Sequence changes in a nanobody designed against translation machinery-associated protein 16

The target was translation machinery-associated protein 16 from Agaricomycetes, possibly a single domain of it.

Target sequence: MAPASTSKAAAATKKVKKEKLFHPASRKAGQLARHALRKGKLVDLYGFFYHAVPEEGVLTLEELHHIISDVWLTRFDEELEAERSARRKGRPKSAKEMKLEELKLREAEIYRTGMEVIDLTHPPTVELFRRWDQKEVAFIQLLRFIRIFSTDPQLALVSRPGKHLSITVPPPVPDDAMDLAEENEIKFA

Starting nanobody, numbered sequentially along the chain: QVQLQESGGGLVQAGGSLRLSCAASRSRLYGYSVNWYRQPPGMQRELVATIFVSGQTKYADSVKGRFTISRDRARNTVYLQMNSLKPEDTGVYYCNAIDLFKARFGADDYWGQGTQVTVSS

Modelled complex:
């Protein structure tokens, strides 16, 4: 049996209704629905990474880029191909096809200009991440994050250094280990 | 709903080699963590090798240095190259795939039907 973390969480967030029926209560409901949808997309992204890390160790920056470019960003490719193949020649694109194409373009632009991700190259962060319940985004907000770029794959800028005590309280460090700590600090430059 | 088909098993003399294939249909394997298991005669299934979506691999101690798991994205296939085979490698080999996008929803693993490997002295 594969050692997989199972979770029944992941409330699939409903698509937000059109706001054509605008009323004060409808406006508040639409605002709450958009918040829930955005939270659900974040949980899906973090959930993907949760299952993508190996059971031990960390990812290299190259491996992190590979997972994003080859797995995460291509996750709708089969569905998009199915929509394209079902369309009779000469007919306009379906709404679903257009939506998926727009999403892929938007995500590629985010990746090109700076995608903020959990620092899965950082051992204390990965250790904490493995303890996540796969539901509460607030826990994830305590972790270290980096911003990475498809156009400069060796660049990683620390965007959030991490607030969790396991990250902020360093272990005892001998003098020779200080050089290693300075090398790790280079990542956010 | 990926479908897995193993192939490449057979009878081989000790010291020989076999390459097992796990071909997938109805979905692309590069979004899956893929494992090879084996079941020796009269024993429980045991994990042999894993290839993660990251490209990292792990092996059971009993096969390290002799077996290699790899992924061919273009053919939508995961391979297990088995070298220096021993009689104790005899068993039914199963491919197992875990969909990383559905794992947190409790989705089941996907299994192939298995392929027999027999290593004679």

All structures and binding effects described here were predicted by computation, and none was measured in a laboratory.

In the first step, there was reason to expect that S27Q/R104F made binding much weaker. Binder S27, in CDR1, had hydrogen-bonded to target E78, while R104, in CDR3, had packed against target V43 and formed a salt bridge with D44, which phenylalanine cannot do. The variant could not be placed reliably on the target, so neither change could be assessed separately. The starting design remained the parent sequence.

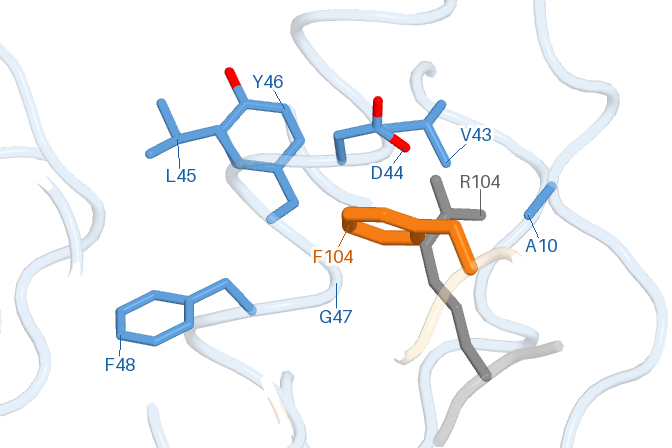
R104F near target V43 and D44, with the variant laid onto the earlier pose, the old side chain gray, the new one orange and target residues blue. Each close-up shows one of several predicted models, with close polar atoms joined by dashes; the text follows the consensus of the predictions, so the two can differ.

Predicted engagement of the target by the Y30H variant intensified. The CDR1 tyrosine had packed against target D70 and V71, whereas the smaller histidine only grazed these residues and T74 in a shifted pose. Lighter contact did not itself explain the gain, although a smaller polar ring may have let the binder settle more favorably against this helix. Y30H entered the parent sequence.

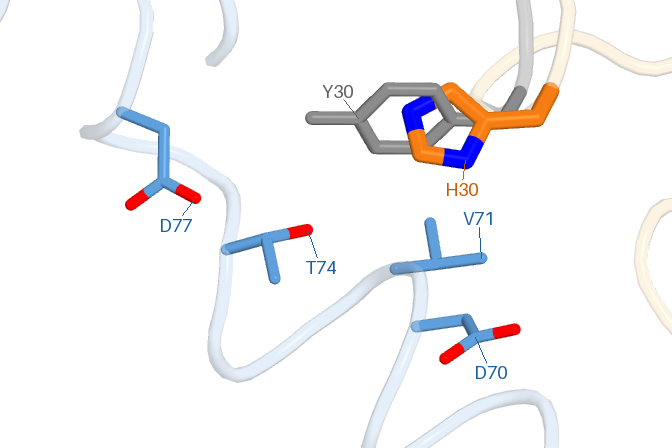
Y30H beside target D70, V71 and T74.

With G31Y/Q56L, predicted binding weakened. In CDR1, where glycine had hardly reached target V71, tyrosine packed against V71, T74 and E78 and hydrogen-bonded to T74. In CDR2, leucine kept the packing of Q56 against target P54 and E63 but lacked the amide that had hydrogen-bonded to E63 and the V58 backbone. That loss may have outweighed the new contacts, and neither change was kept.

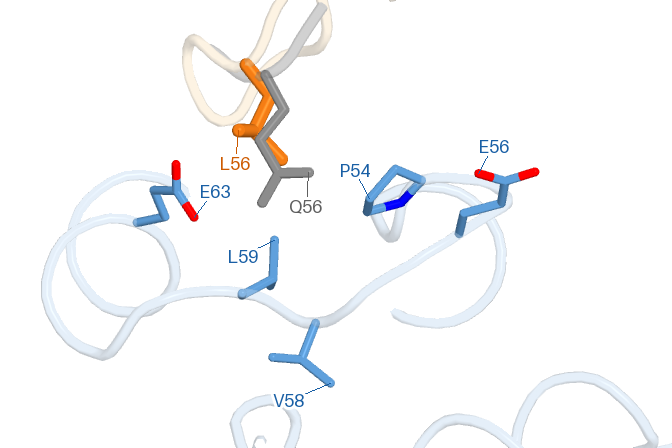
Q56L beside target P54, V58 and E63.

On the matter of G55L/L100F, modelled binding improved. Leucine gave CDR2 position 55 a side chain that packed against target H66, where glycine had made no lasting contact. In CDR3, F100 met the same target residues as leucine had: F48, H51 and A52. The pose shifted, and binder V53 gained a backbone hydrogen bond to target H66 while losing its packing against A52 and I67. Covering H66 plausibly helped, but the changes were not separated, and both joined the parent sequence.

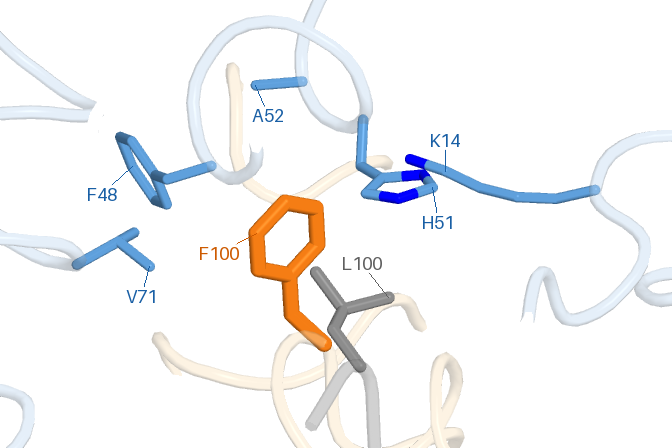
L100F beside target F48, H51 and A52, with the old binder laid onto the new pose.

V53M/S54D/A103V/F105I was a large predicted loss for binding. In CDR2, V53 had packed against target V71, and S54 had lain loosely against target L59, E63, H66 and I67; the two CDR3 residues had made no stable contact. An aspartate near target E63 might have been repelled, but no dependable pose was obtained to support that inference. The parent sequence was retained.

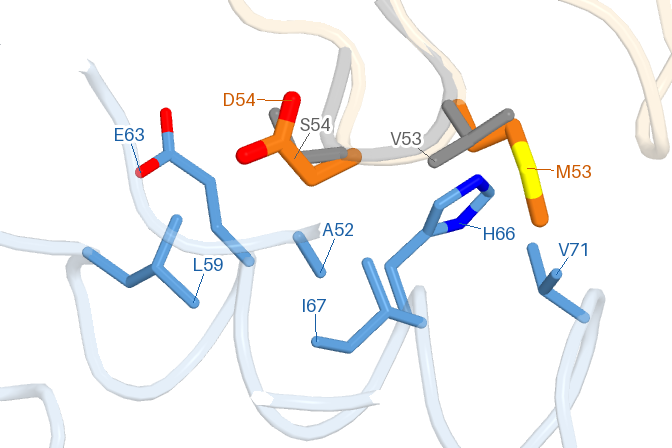
V53M/S54D near target E63, H66, I67 and V71, with the variant laid onto the earlier pose.

There was reason to expect that G31L/S33N/F100L/A103I strengthened binding. Positions 31, 33 and 103 had lacked stable contacts. Now L31 packed against target V71 and R75, I103 packed against target H51, and N33 brushed that same histidine. The restored L100 still met target F48, H51 and A52. In the shifted pose, binder H30 hydrogen-bonded to target T74, while S27 and R28 lost their hydrogen bonds to target E78. Added nonpolar packing may have driven the gain, although no single change could be credited. All four were carried forward.

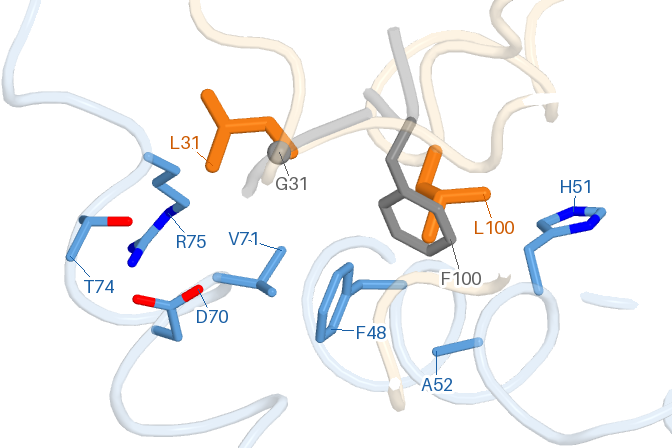
F100L and G31L with target F48, H51, A52, V71 and R75.

Computed engagement of the target by the L31V/R104F variant waned. The shorter valine still packed against target V71 but no longer reached R75. F104 lay against target D44 and G47, without the salt bridge arginine had made to D44, and binder H30 lost its hydrogen bond to target T74. The reach of leucine may have mattered, but this step did not distinguish the two changes. Both were discarded.

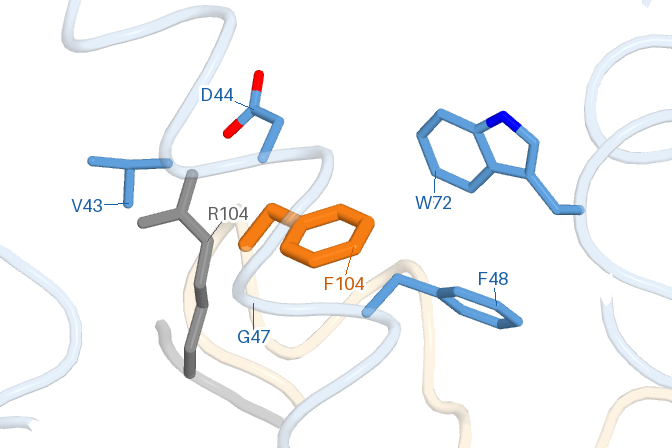
R104F near target V43, D44 and G47, with the old binder laid onto the new pose.

With R26Y/Q56L/F101I/R104T, predicted binding weakened greatly. Tyrosine at CDR1 position 26 only skimmed target E78, as arginine had. L56 again lacked the hydrogen bonds to target V58 and E63. In CDR3, I101 kept contact with target F48, W72 and R75 but lost V71, suggesting that it filled this largely nonpolar site less well than phenylalanine. T104 packed against target G47 instead of V43 and D44. With the cause unresolved among these changes, the parent sequence stayed in place.

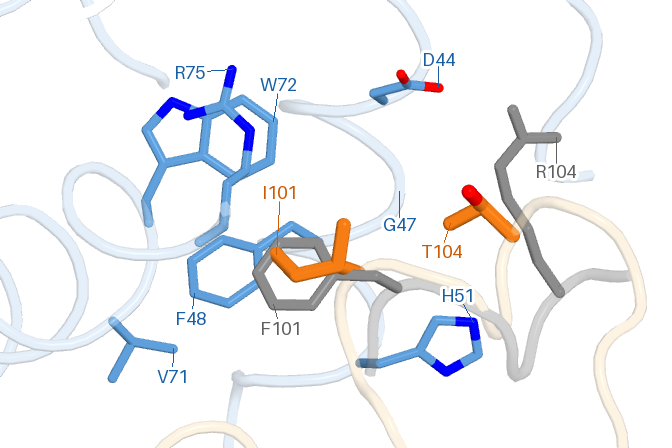
R104T and F101I with target D44, G47, F48, V71, W72 and R75.

On the matter of R26D/L55F, predicted binding was essentially unaffected. D26 put a negative charge close to target E78, and F55 packed against target H66 as leucine had. Binder S27 regained its hydrogen bond to E78, while H30 lost contact with target D70. Either both changes were tolerated or their effects offset each other, and neither was adopted.

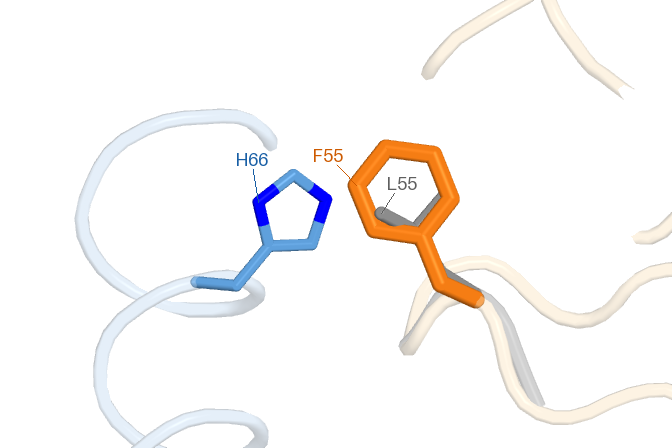
L55F beside target H66.

S27F/L31E/L55S/I103K was a large loss for modelled binding. F27 lost the slight contact serine had made with target E78. E31 met target V71 but not R75, so its charge brought no salt bridge, and the small S55 scarcely reached target H66. K103 packed against target H51 as isoleucine had. Making several nonpolar contact residues polar probably contributed to the decline, and the parent sequence was kept.

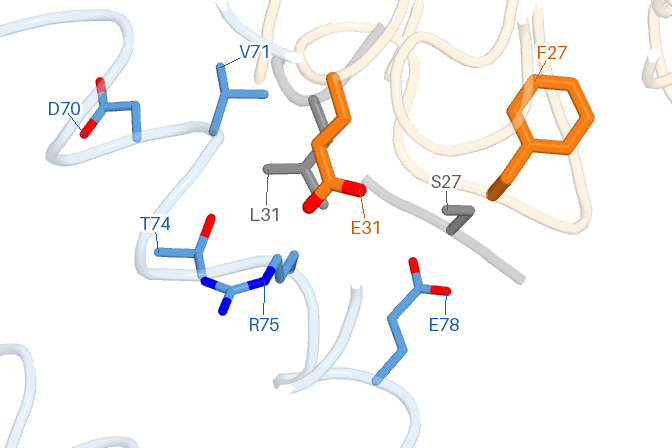
L31E and S27F near target V71, R75 and E78.

There was reason to expect that R28V/R104P made binding stronger. In CDR1, R28 had packed against target D77 and formed a salt bridge with E81; valine packed against E78 instead. P104 made no lasting contact, giving up the salt bridge to target D44. The pose shifted, so that binder R26 formed a salt bridge with target E78 and binder F105 packed against target H51. Proline restricts the backbone and may have helped to position CDR3, though its effect was not isolated. Both changes entered the parent sequence.

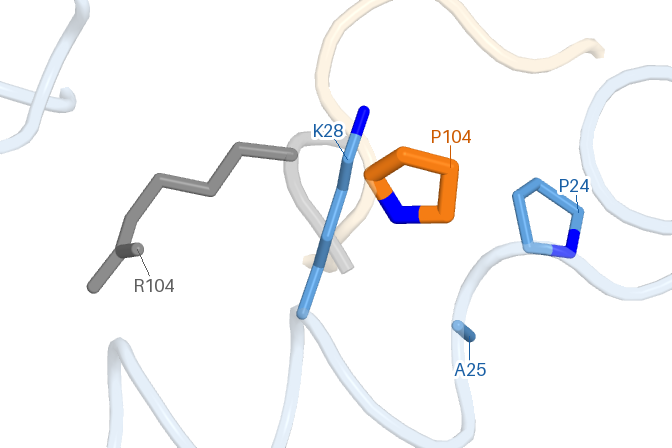
R104P with target P24, A25 and K28, the old binder being laid onto the new pose.

Predicted engagement of the target by the S54A/L100R variant waned sharply. A54 made the same glancing contacts as serine. R100 packed against and hydrogen-bonded to target H51 but lost F48 and A52, and in the shifted pose binder Q56 lost its hydrogen bond to target V58. Since both leucine and phenylalanine had covered F48, H51 and A52, a charged side chain at this largely nonpolar patch was the likelier cause. Neither change was retained.

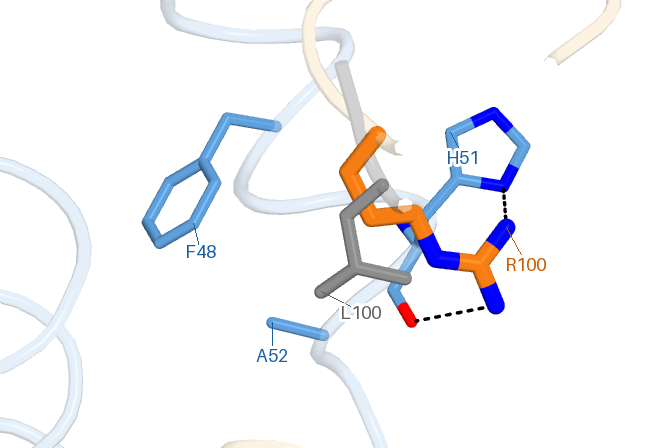
L100R beside target F48, H51 and A52.

With S54R/P104N, computed binding weakened. R54 went beyond the light contacts of serine, packing against target P54 and L59 and hydrogen-bonding to the A52 backbone. Unlike proline, N104 hydrogen-bonded to target H51 and Q134. However, the pose moved, and binder Q56 lost its packing against target P54 and its hydrogen bonds to V58 and E63. The long arginine may have displaced this neighbor. The parent sequence was unchanged.

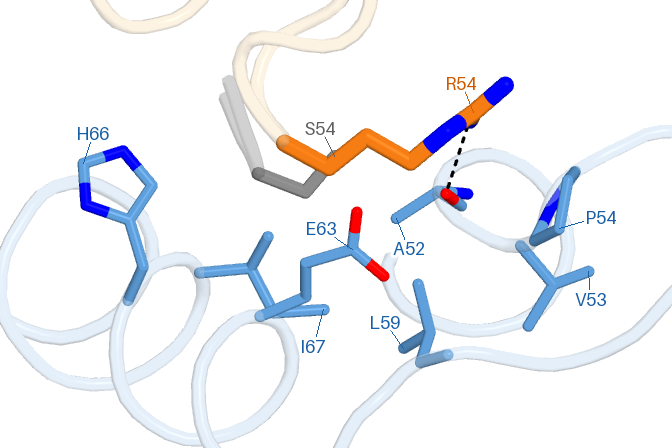
S54R among target A52, P54, L59 and E63.

On the matter of H30L, predicted binding suffered severely. Histidine had hydrogen-bonded to target T74, whereas leucine, with no polar side-chain atoms, made only slight contact with V71 in a shifted pose. Together with the earlier result for tyrosine, this single change suggested that the site suited a compact polar ring better than a larger or purely nonpolar side chain. H30 was kept.

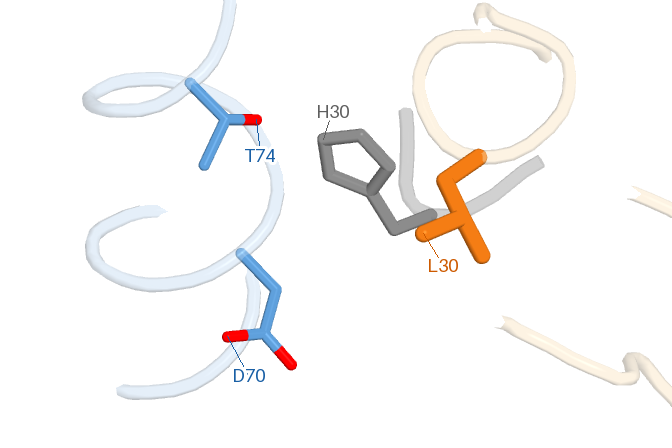
H30L near target D70 and T74.

F101D/F105L was a large predicted loss for binding. F101 had packed against target F48, W72 and R75, and F105 against target H51. The pose shifted, and neither replacement held a stable contact. Aspartate offered little surface for the target's aromatic rings and did not pair with R75, although the loss of F105 may also have contributed. Both phenylalanines stayed in the parent sequence.

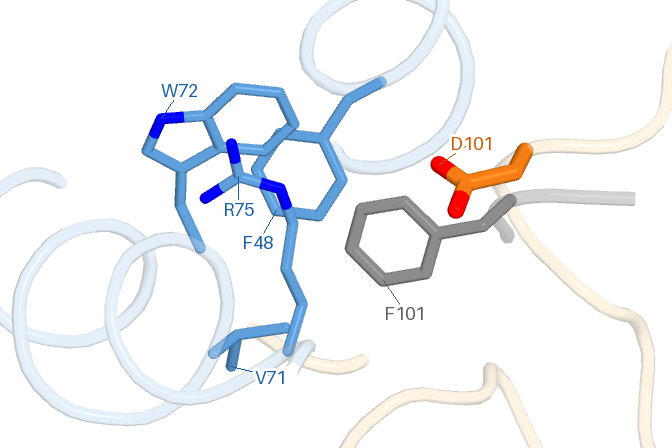
F101D near target F48, W72 and R75.

There was reason to expect that F105Y/G106L weakened binding. Y105 lost the packing of phenylalanine against target H51, which binder I103 took up in a shifted pose. Like glycine, L106 made no persistent contact. The added hydroxyl or the loss of glycine's flexibility may have altered CDR3, but the contacts did not settle the question. Neither change was adopted.

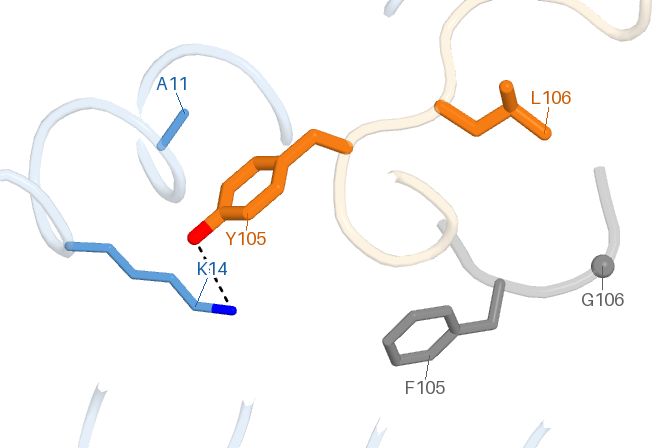
F105Y/G106L with target A11 and K14, the old binder being laid onto the new pose.

The best design overall was the one reached with R28V/R104P, and it differed from the start by R28V/Y30H/G31L/S33N/G55L/A103I/R104P. It was predicted to bind far better than the starting nanobody, with a confidently modelled interface.

Final sequence: QVQLQESGGGLVQAGGSLRLSCAASRSVLHLYNVNWYRQPPGMQRELVATIFVSLQTKYADSVKGRFTISRDRARNTVYLQMNSLKPEDTGVYYCNAIDLFKIPFGADDYWGQGTQVTVSS

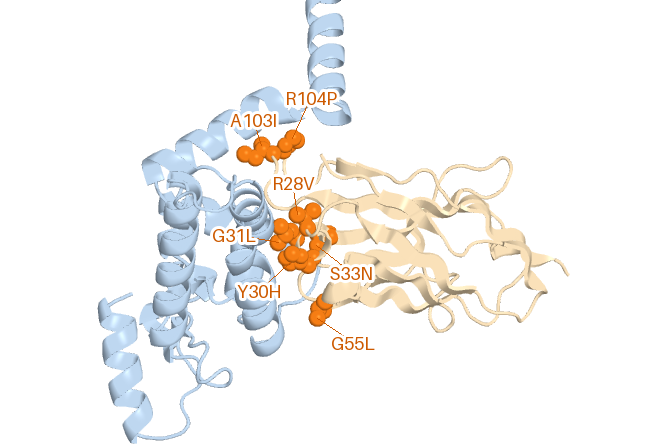
The final complex, with the target pale blue, the binder pale orange and the side chains that differ from the start shown as orange spheres.

Taken together, the predictions favored nonpolar packing on the target's helices, flanked by specific polar contacts. In CDR3, they favored leucine or phenylalanine at position 100 against target F48, H51 and A52, with F101 against target F48, W72 and R75 and F105 against target H51. In CDR1, the clearest preference was for histidine at position 30, which in the final design hydrogen-bonded to target T74. Beside it, L31 was long enough to span target V71 and R75, while R26 and V28 met target E78. In CDR2, the favored design had nonpolar V53 against target A52 and V71, a small serine at 54, and a large nonpolar residue at 55 over target H66. The amide of binder Q56 hydrogen-bonded to target E63 and the V58 backbone, and binder K58 paired with target E55.

The predictions disfavored leucine at binder position 30 and, in combination with other changes, charged residues at 31, 54, 100 or 101, replacement of F101 or F105, and loss of the Q56 hydrogen bonds. The salt bridges from binder R28 and R104 appeared dispensable, and new contacts did not ensure stronger predicted binding when established ones were lost.